Q: The target is a DUF6318 domain-containing protein from Auritidibacter.

Target sequence: MKAAALYWWDAYNYMSESGDTALLEEISTESCEYCQGQMDSLIRHYEEGAWSDNSGTEPEIYNVLHFDPDSGQGEVDVSVTQQENHTYDSNGEIIPGRGVEDYQRTGHKMDLAFDESEEIWQIVQIWYYSGGVAE

Starting minibinder: MKKVKELSAKAYFKLKENPNIYQPLSDGKLLEDGTFEGKVEKARAEILYKDENGGFHIVESSPSLDEDLTLEEVKEILKKLYDKLYEKHIKPLQ

The two are predicted to dock like this:
């Protein structure tokens, strides 16, 4: 369970750097609106010729909220640290207001379910903490 | 003001001996005997809701607790935290 939650952010980093959503799609359910929204947003950015140098996303699990292997369900708190990064347009110019100016730490609740047919944990939803990193 | 489409609540508490592991109150395993051992560190109430712009997650946690609380006392704390969240964030949208 924990490994899948952390790997999701590795797949996210790969998608951000490459424009390839395949790894994220494998571990994200169709019901994950957050996951689908991130992939859709990236696809639009690449179609416009934009790209990002976001290679600094670092996840950390800091709470387990729920783990039930019998039902195949889990919930974790993950903080994500991002270093300074920028989004660039097709001319190579920085797009204002997109990216992280210096340093950012954000909190997420990740809901997971075990897929018995693939024998892997998948991300079912991600919730962004609007008040910062929740304890 | 018809902004809130879906609303659900979650409730958790954690013990001092396991500071990174919460216990969900809706977990059938805890509710089977209604007991636990150890001092309660925190209680945490959450509301998850959706509107036209997406899903939102709001959280209220107790201060650090250092007491031998019963499950019913923990539930009472969580009810107060939930009411605070609801009054501040949800009621104005209704």
């Amino acid at each position: 369970m924990k490994a899948a939650a952390l790997y999701w952010w590795d797949a996210y980093n790969y998608m951000s750097e490459s424009g390839d959503t395949a790894l994220l799609e494998e571990i994200s359910t169709e019901s994950c609106e957050y996951c689908q929204g991130q992939m859709d947003s990236l696809i639009r950015h690449y179609e416009e010729g934009a790209w990002s140098d976001n290679s600094g996303t670092e996840p950390e699990i800091y709470n387990v909220l729920h783990f039930d292997p019998d039902s195949g369900q889990g919930e974790v708190d993950v903080s994500v640290t991002q270093q300074e990064n920028h989004t660039y347009d097709s001319n190579g110019e920085i797009i204002p207001g997109r990216g992280v100016e210096d340093y950012q730490r954000t909190g997420h609740k990740m809901d997971l379910a075990f897929d018995e047919s693939e024998e892997i944990w998948q991300i079912v939803q991600i919730w962004y903490y609007s008040g910062g990193v929740a304890e | 003001m018809k902004k809130v489409k879906e609303l659900s609540a979650k409730a958790y508490f954690k013990l001092k001996e396991n500071p990174n592991i919460y216990q969900p109150l809706s977990d059938g395993k805890l509710l089977e005997d209604g007991t636990f051992e150890g001092k309660v560190e925190k209680a945490r109430a959450e509301i998850l809701y959706k509107d036209e712009n997406g899903g939102f997650h709001i959280v209220e946690s107790s201060p650090s607790l250092d007491e031998d609380l019963t499950l019913e006392e923990v539930k009472e704390i969580l009810k107060k935290l939930y009411d605070k969240l609801y009054e501040k964030h949800i009621k104005p949208l209704q």

All structures and outcomes here are computed predictions, with no binding measured.

The first design substitutes Y22P and V59L in the binder. What happens?

A: Loop residue Tyr22 touches target Asn63, Leu65 and Glu135 and pairs backbones with target Val64; Val59 rests on target Tyr129 and Ala134. Predicted affinity falls, and the binder cannot be placed reliably. Proline may disrupt the backbone pairing, though either substitution could be responsible.

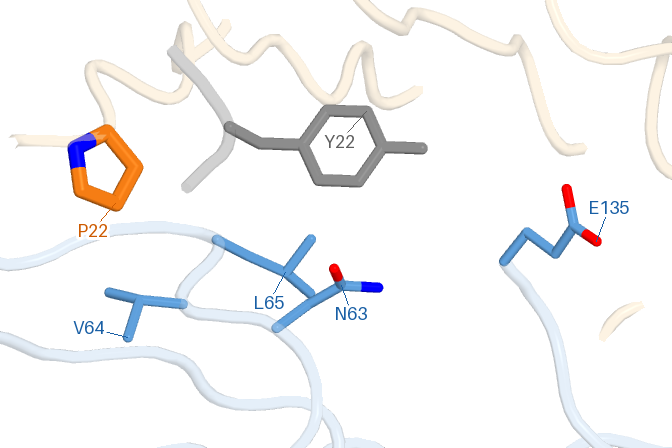
Y22P overlaid on the earlier pose, old side chain gray and new orange, with target Asn63, Val64, Leu65 and Glu135 blue. Only one of the repeated predictions is pictured each time, with dashes for its possible hydrogen bonds; some don't hold up in repeat predictions, and the text doesn't count them.

Q: What about K10Y with R44N?

A: Lys10 forms a salt bridge with target Glu75; Arg44 forms one with target Asp77 and contacts target Leu65 and Tyr129. The design is predicted to bind worse, with no dependable pose, perhaps because two acids lose their partners.

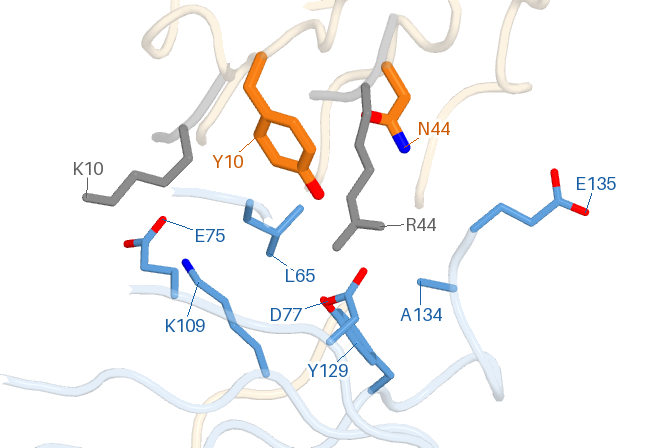
K10Y and R44N overlaid near target Glu75, Asp77 and Tyr129.

Q: And K14N with Y22L?

A: Lys14 grazes target Asn63 and Glu135, both also contacted by Tyr22. The predicted effect is negative. The placement is uncertain, but leucine may cover this patch less well than a ring.

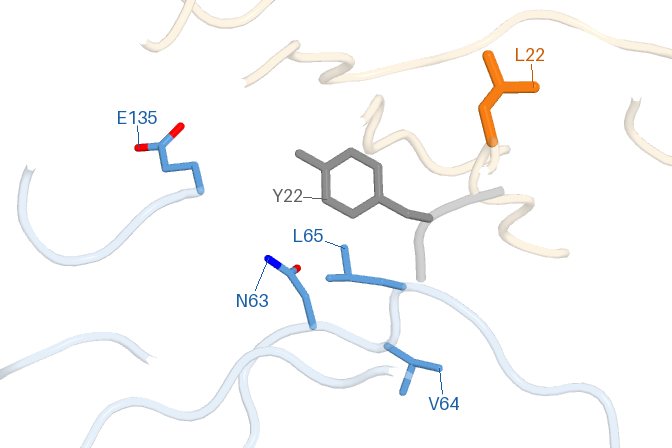
Y22L overlaid near target Asn63, Val64 and Leu65.

Q: How do D27A and I58K fare?

A: Asp27 sits near the like-charged target Asp68, and Ile58 brushes target Ser130. The pair comes out behind in the prediction, without a trustworthy pose. A lysine near the target's aromatic residues might cost more than relieving repulsion gains.

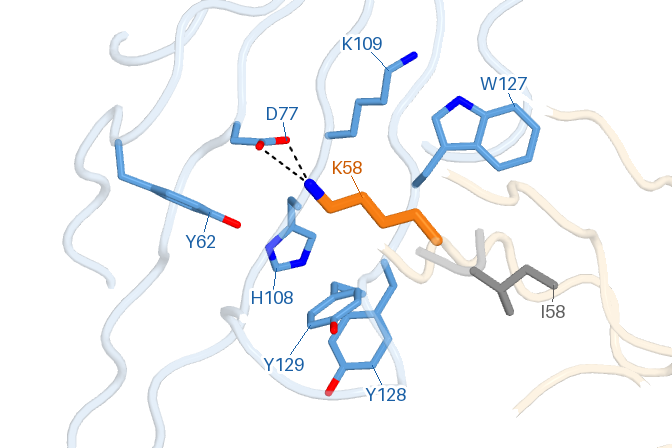
I58K with target Lys109, Trp127 and Tyr129.

Q: What of F56Y and I58V, in the binder's third strand?

A: Phe56 only skims target Trp127, as Ile58 does target Ser130. Predicted affinity rises, making this the running best. Tyr56 hydrogen-bonds to target Glu33 and lies against target Glu33, Tyr34, Gln125 and Trp127, while Val58 meets target Trp127 and Tyr129. Both form backbone hydrogen bonds with target Tyr128, and Val58 adds one with target Ser130. The gain probably reflects the strand pairing with the target's own, though neither substitution can be credited alone.

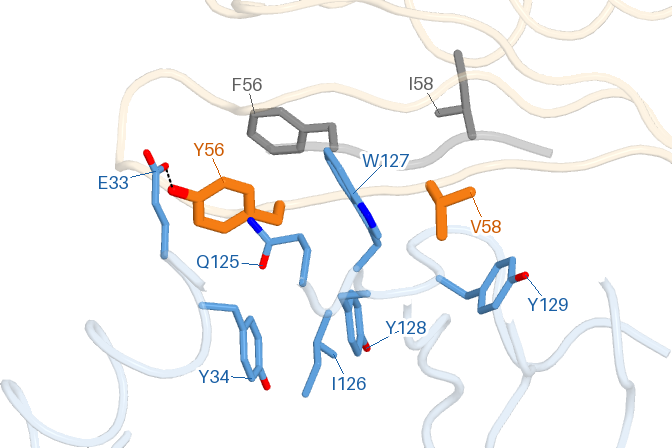
F56Y and I58V with target Glu33, Tyr34, Trp127 and Tyr128.

Q: From that design, what do R44G and Y56F do?

A: Arg44 holds target Leu65, Asp77 and Tyr129; Tyr56 bonds to target Glu33. Together the substitutions are predicted to be deleterious. Gly44 makes no lasting contact, whereas Phe56 loses the side-chain hydrogen bond but keeps its backbone pairing and most packing. Losing arginine seems the likelier cause.

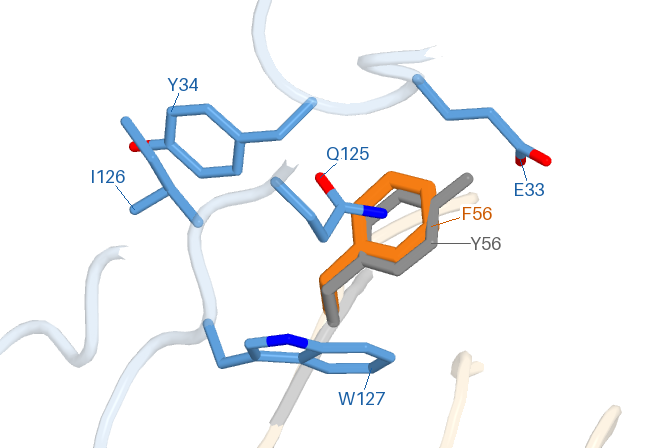
Y56F with target Glu33, Tyr34 and Trp127.

Q: And P24I with E41K?

A: Pro24, in the loop, leans on target His66; Glu41 has no stable contact. Predicted affinity falls sharply, and no clear pose emerges. Proline's rigidity may help shape the loop.

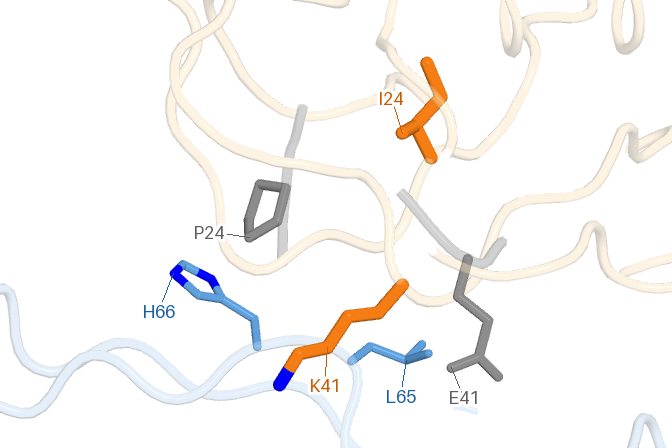
P24I and E41K overlaid, with target Leu65 and His66.

Q: What about pairing K10Y with D27A?

A: Lys10 bridges to target Glu75 but lies near target Lys109; Asp27 now lacks a steady partner. The design is predicted to bind far worse, its placement unresolved. Losing the salt bridge or adding a bulky ring could explain it.

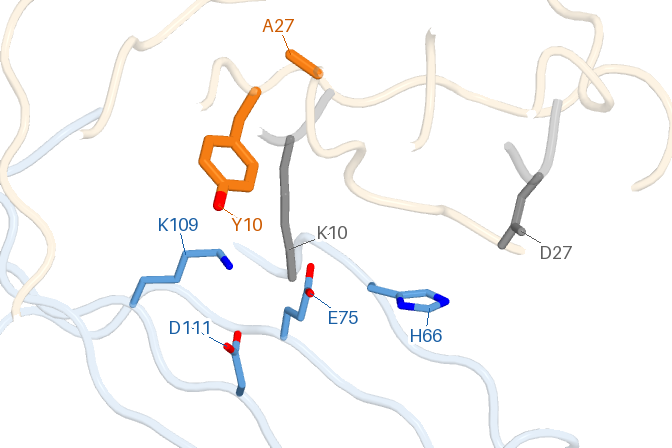
K10Y and D27A overlaid near target His66, Glu75 and Lys109.

Q: And K10R with R44L?

A: The original residues pair with target Glu75 and Asp77, respectively. The predicted effect is strongly negative, with no reliable pose. Position 10 keeps its charge, so suspicion falls on leucine, which cannot form a salt bridge.

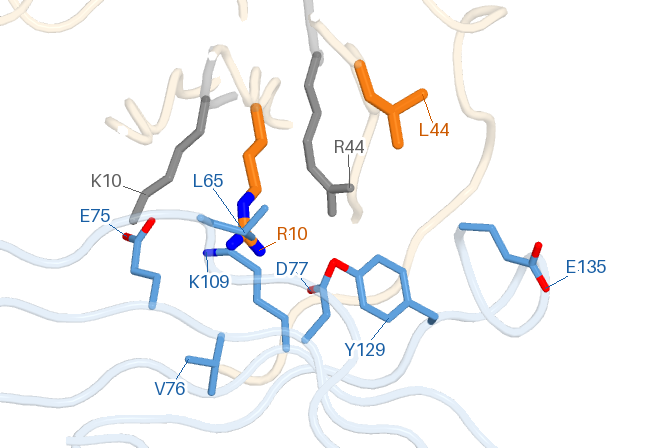
K10R and R44L overlaid near target Leu65, Glu75 and Asp77.

Q: How about Y49F and E60D?

A: Tyr49 lightly touches target Trp127 and Ser130; Glu60 lies against target Tyr129 and Ala134. The pair is predicted to be neutral, so the running best stays. Phe49 still grazes the tryptophan, while the shorter Asp60 loses its contacts. These may matter little, or be offset by new backbone hydrogen bonds elsewhere.

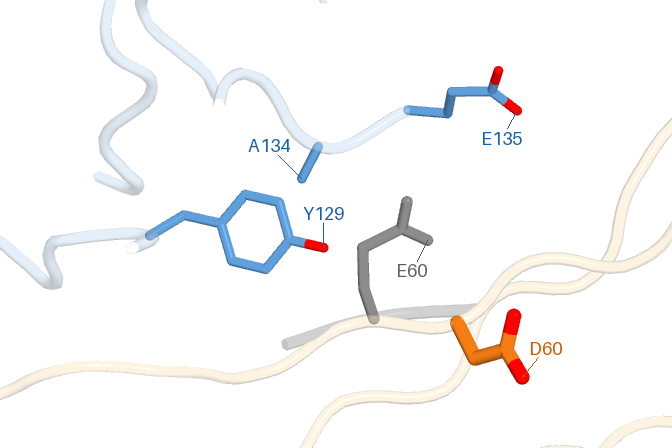
E60D with target Tyr129, Ala134 and Glu135.

Q: What do Y12M and Y22K give?

A: Both tyrosines cover target Leu65, and Tyr12 hydrogen-bonds to target Glu75 and Lys109. This design comes out far behind in the prediction. Its pose is uncertain, but removing both rings plausibly leaves that leucine poorly covered.

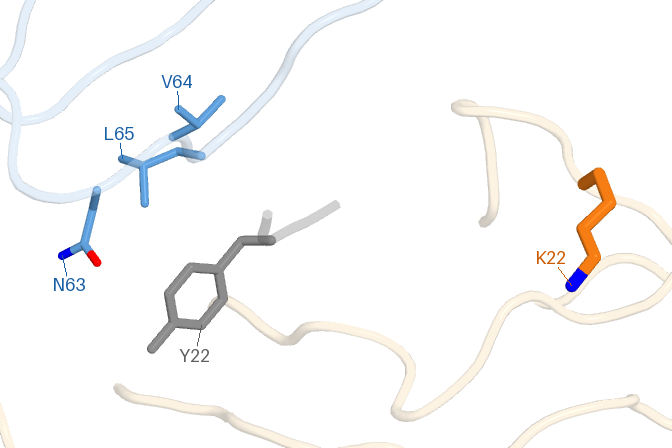
Y22K overlaid near target Asn63, Val64 and Leu65.

Q: And Y22Q with L48V?

A: Tyr22 sits on target Leu65, and Leu48 on target Trp127. Predicted affinity falls steeply, with no credible placement. Two hydrophobic contacts may weaken at once.

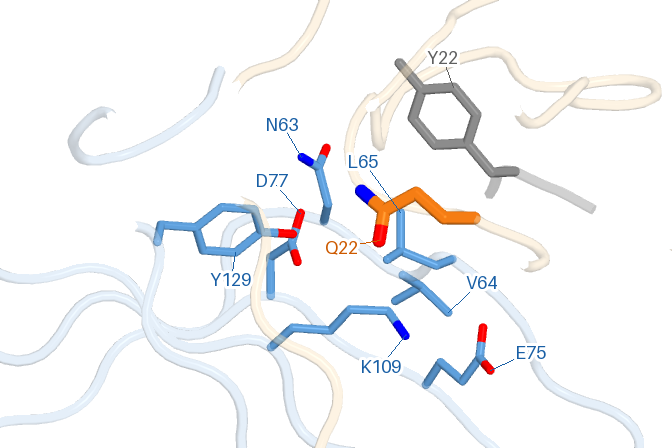
Y22Q overlaid near target Asn63, Val64 and Leu65.

Q: What about Y22E with E46D?

A: Tyr22 covers target Leu65, and Glu46 forms a salt bridge with target Lys109. The pair is predicted to be strongly deleterious, leaving the pose undetermined. Glutamate probably suits the leucine poorly, and aspartate may not reach the lysine.

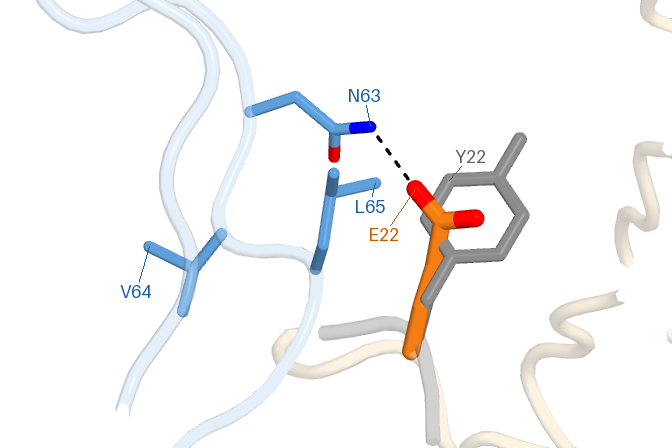
Y22E with target Asn63, Val64 and Leu65.

Q: And K42R with L48A?

A: Lys42 just reaches target Glu135, while Leu48 rests against target Trp127. The design is predicted to bind much worse and has no convincing pose. K42R preserves charge, so stripping hydrophobic cover from the tryptophan looks more costly.

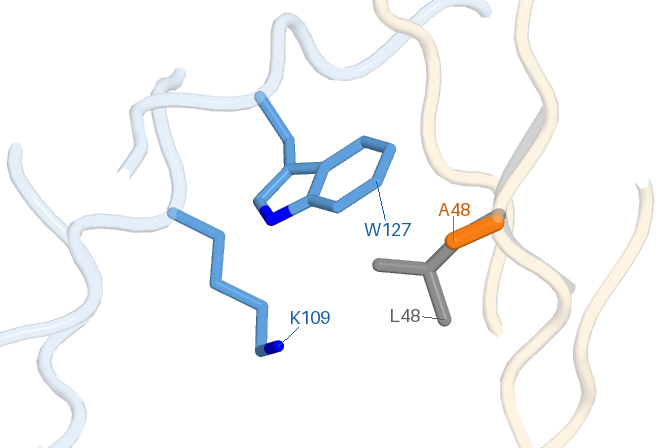
L48A with target Lys109 and Trp127.

Q: How do Y22W and H57W fare?

A: Tyr22 engages target Val64 and Leu65; His57 skims target Trp127, Tyr128 and Ser130. Predicted affinity falls. Trp57 gains broad contacts, including target Asp77, Lys109, Trp127 and Tyr129, but Trp22 loses the backbone bond to target Val64, and Arg44 its hydrogen bond to target Tyr129. The larger rings may displace interactions worth more than the added packing.

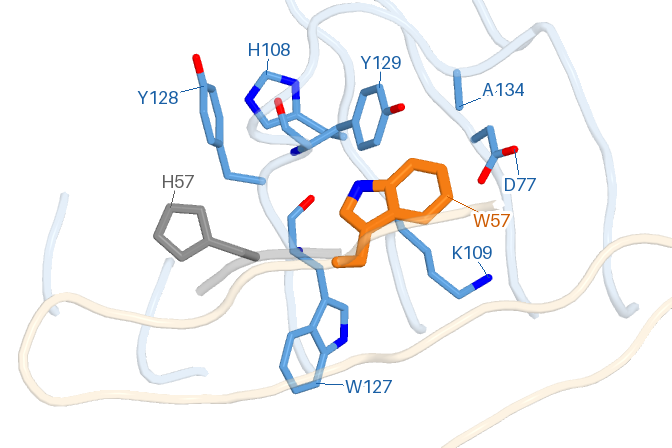
H57W with target Asp77, Lys109, Trp127 and Tyr129.

Q: What of K10R with E60Y?

A: Lys10 lies near target Glu75 and Lys109, and Glu60 on target Tyr129 and Ala134. The predicted effect is strongly negative. Both replacements are bulkier, but without a reliable pose the cause is unclear.

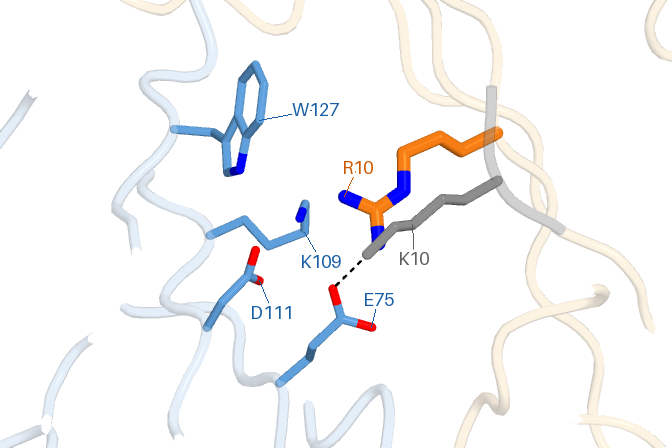
K10R with target Glu75, Lys109 and Asp111.

Q: And Y12F with Y49W?

A: Tyr12 hydrogen-bonds to target Glu75 and Lys109; Tyr49 brushes target Trp127 and Ser130. The design comes out far behind in the prediction, its placement doubtful. Phenylalanine lacks the hydroxyl for those bonds, though crowding by Trp49 could also contribute.

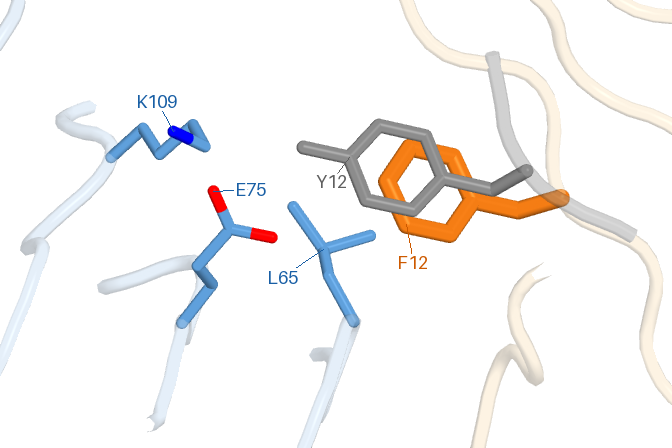
Y12F with target Leu65, Glu75 and Lys109.

Q: What about S61G and P63K?

A: Neither Ser61 nor Pro63, in the third strand, steadily touches the target. The pair is predicted to be beneficial and joins the running best. The new residues also make no lasting contact, although Asp27 gains a hydrogen bond to target His66. The contacts do not clearly explain the gain; an indirect effect on strand shape is possible.

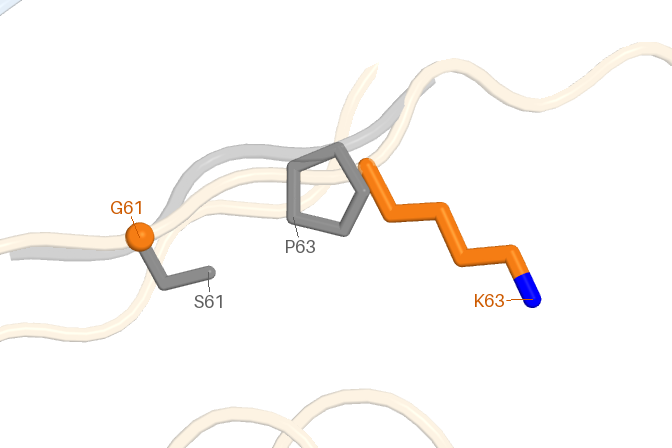
S61G and P63K, with no target residue close enough to draw.

Q: From there, what do I21N and Y56F do?

A: Ile21 touches target Val64; Tyr56 bonds to target Glu33 and packs against target Gln125 and Trp127. Predicted affinity rises, and both substitutions are kept. Asn21 retains its contact, while Phe56 loses the side-chain hydrogen bond, keeps the backbone pairing and picks up target Tyr34. Either could supply the gain, but the hydroxyl appears dispensable, which points again to R44G for the earlier loss alongside Y56F.

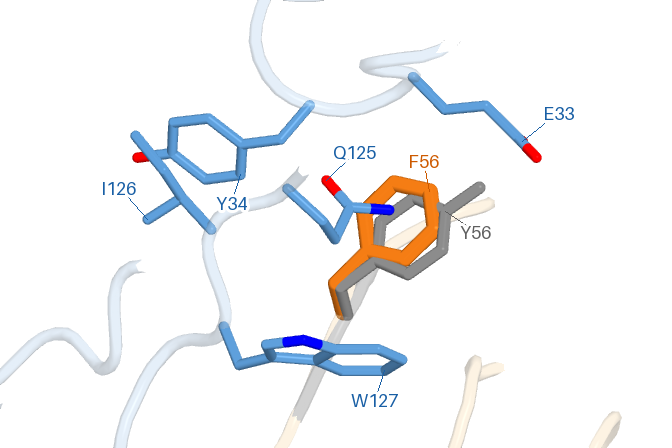
Y56F with target Glu33, Tyr34, Gln125 and Trp127.

Q: Which design is best overall?

A: This last one, predicted to bind far better than the start, with a confidently modelled interface. It carries I21N, I58V, S61G and P63K, with position 56 back to phenylalanine.

Its sequence: MKKVKELSAKAYFKLKENPNNYQPLSDGKLLEDGTFEGKVEKARAEILYKDENGGFHVVEGSKSLDEDLTLEEVKEILKKLYDKLYEKHIKPLQ

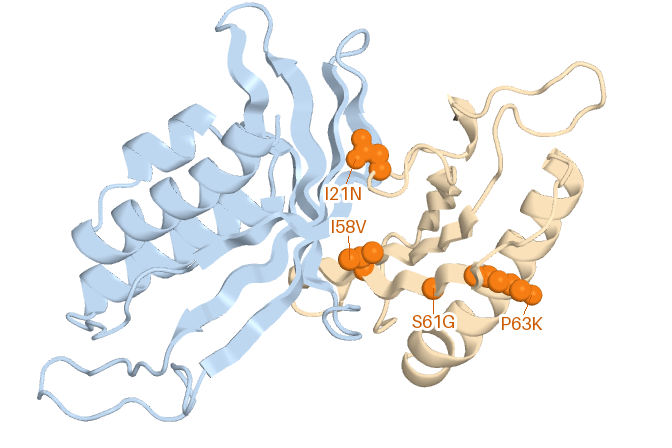
The final complex, target pale blue and binder pale orange, with side chains that differ from the start as orange spheres.

Q: What does this target want from a binder?

A: The predictions favor a strand pairing with target Tyr128 and Ser130, carrying an aromatic ring at 56 and valine at 58, which join Leu48 around target Trp127. They also favor Tyr12 and Tyr22 over target Leu65, Pro24 against target His66, and matched charges: Arg44 for target Asp77 and Glu46 for target Lys109.

They disfavor replacing Lys10, Tyr12, Tyr22 or Arg44, shrinking Leu48, and adding bulk merely to gain contacts. Because the substitutions come in pairs, each single-position preference remains an inference.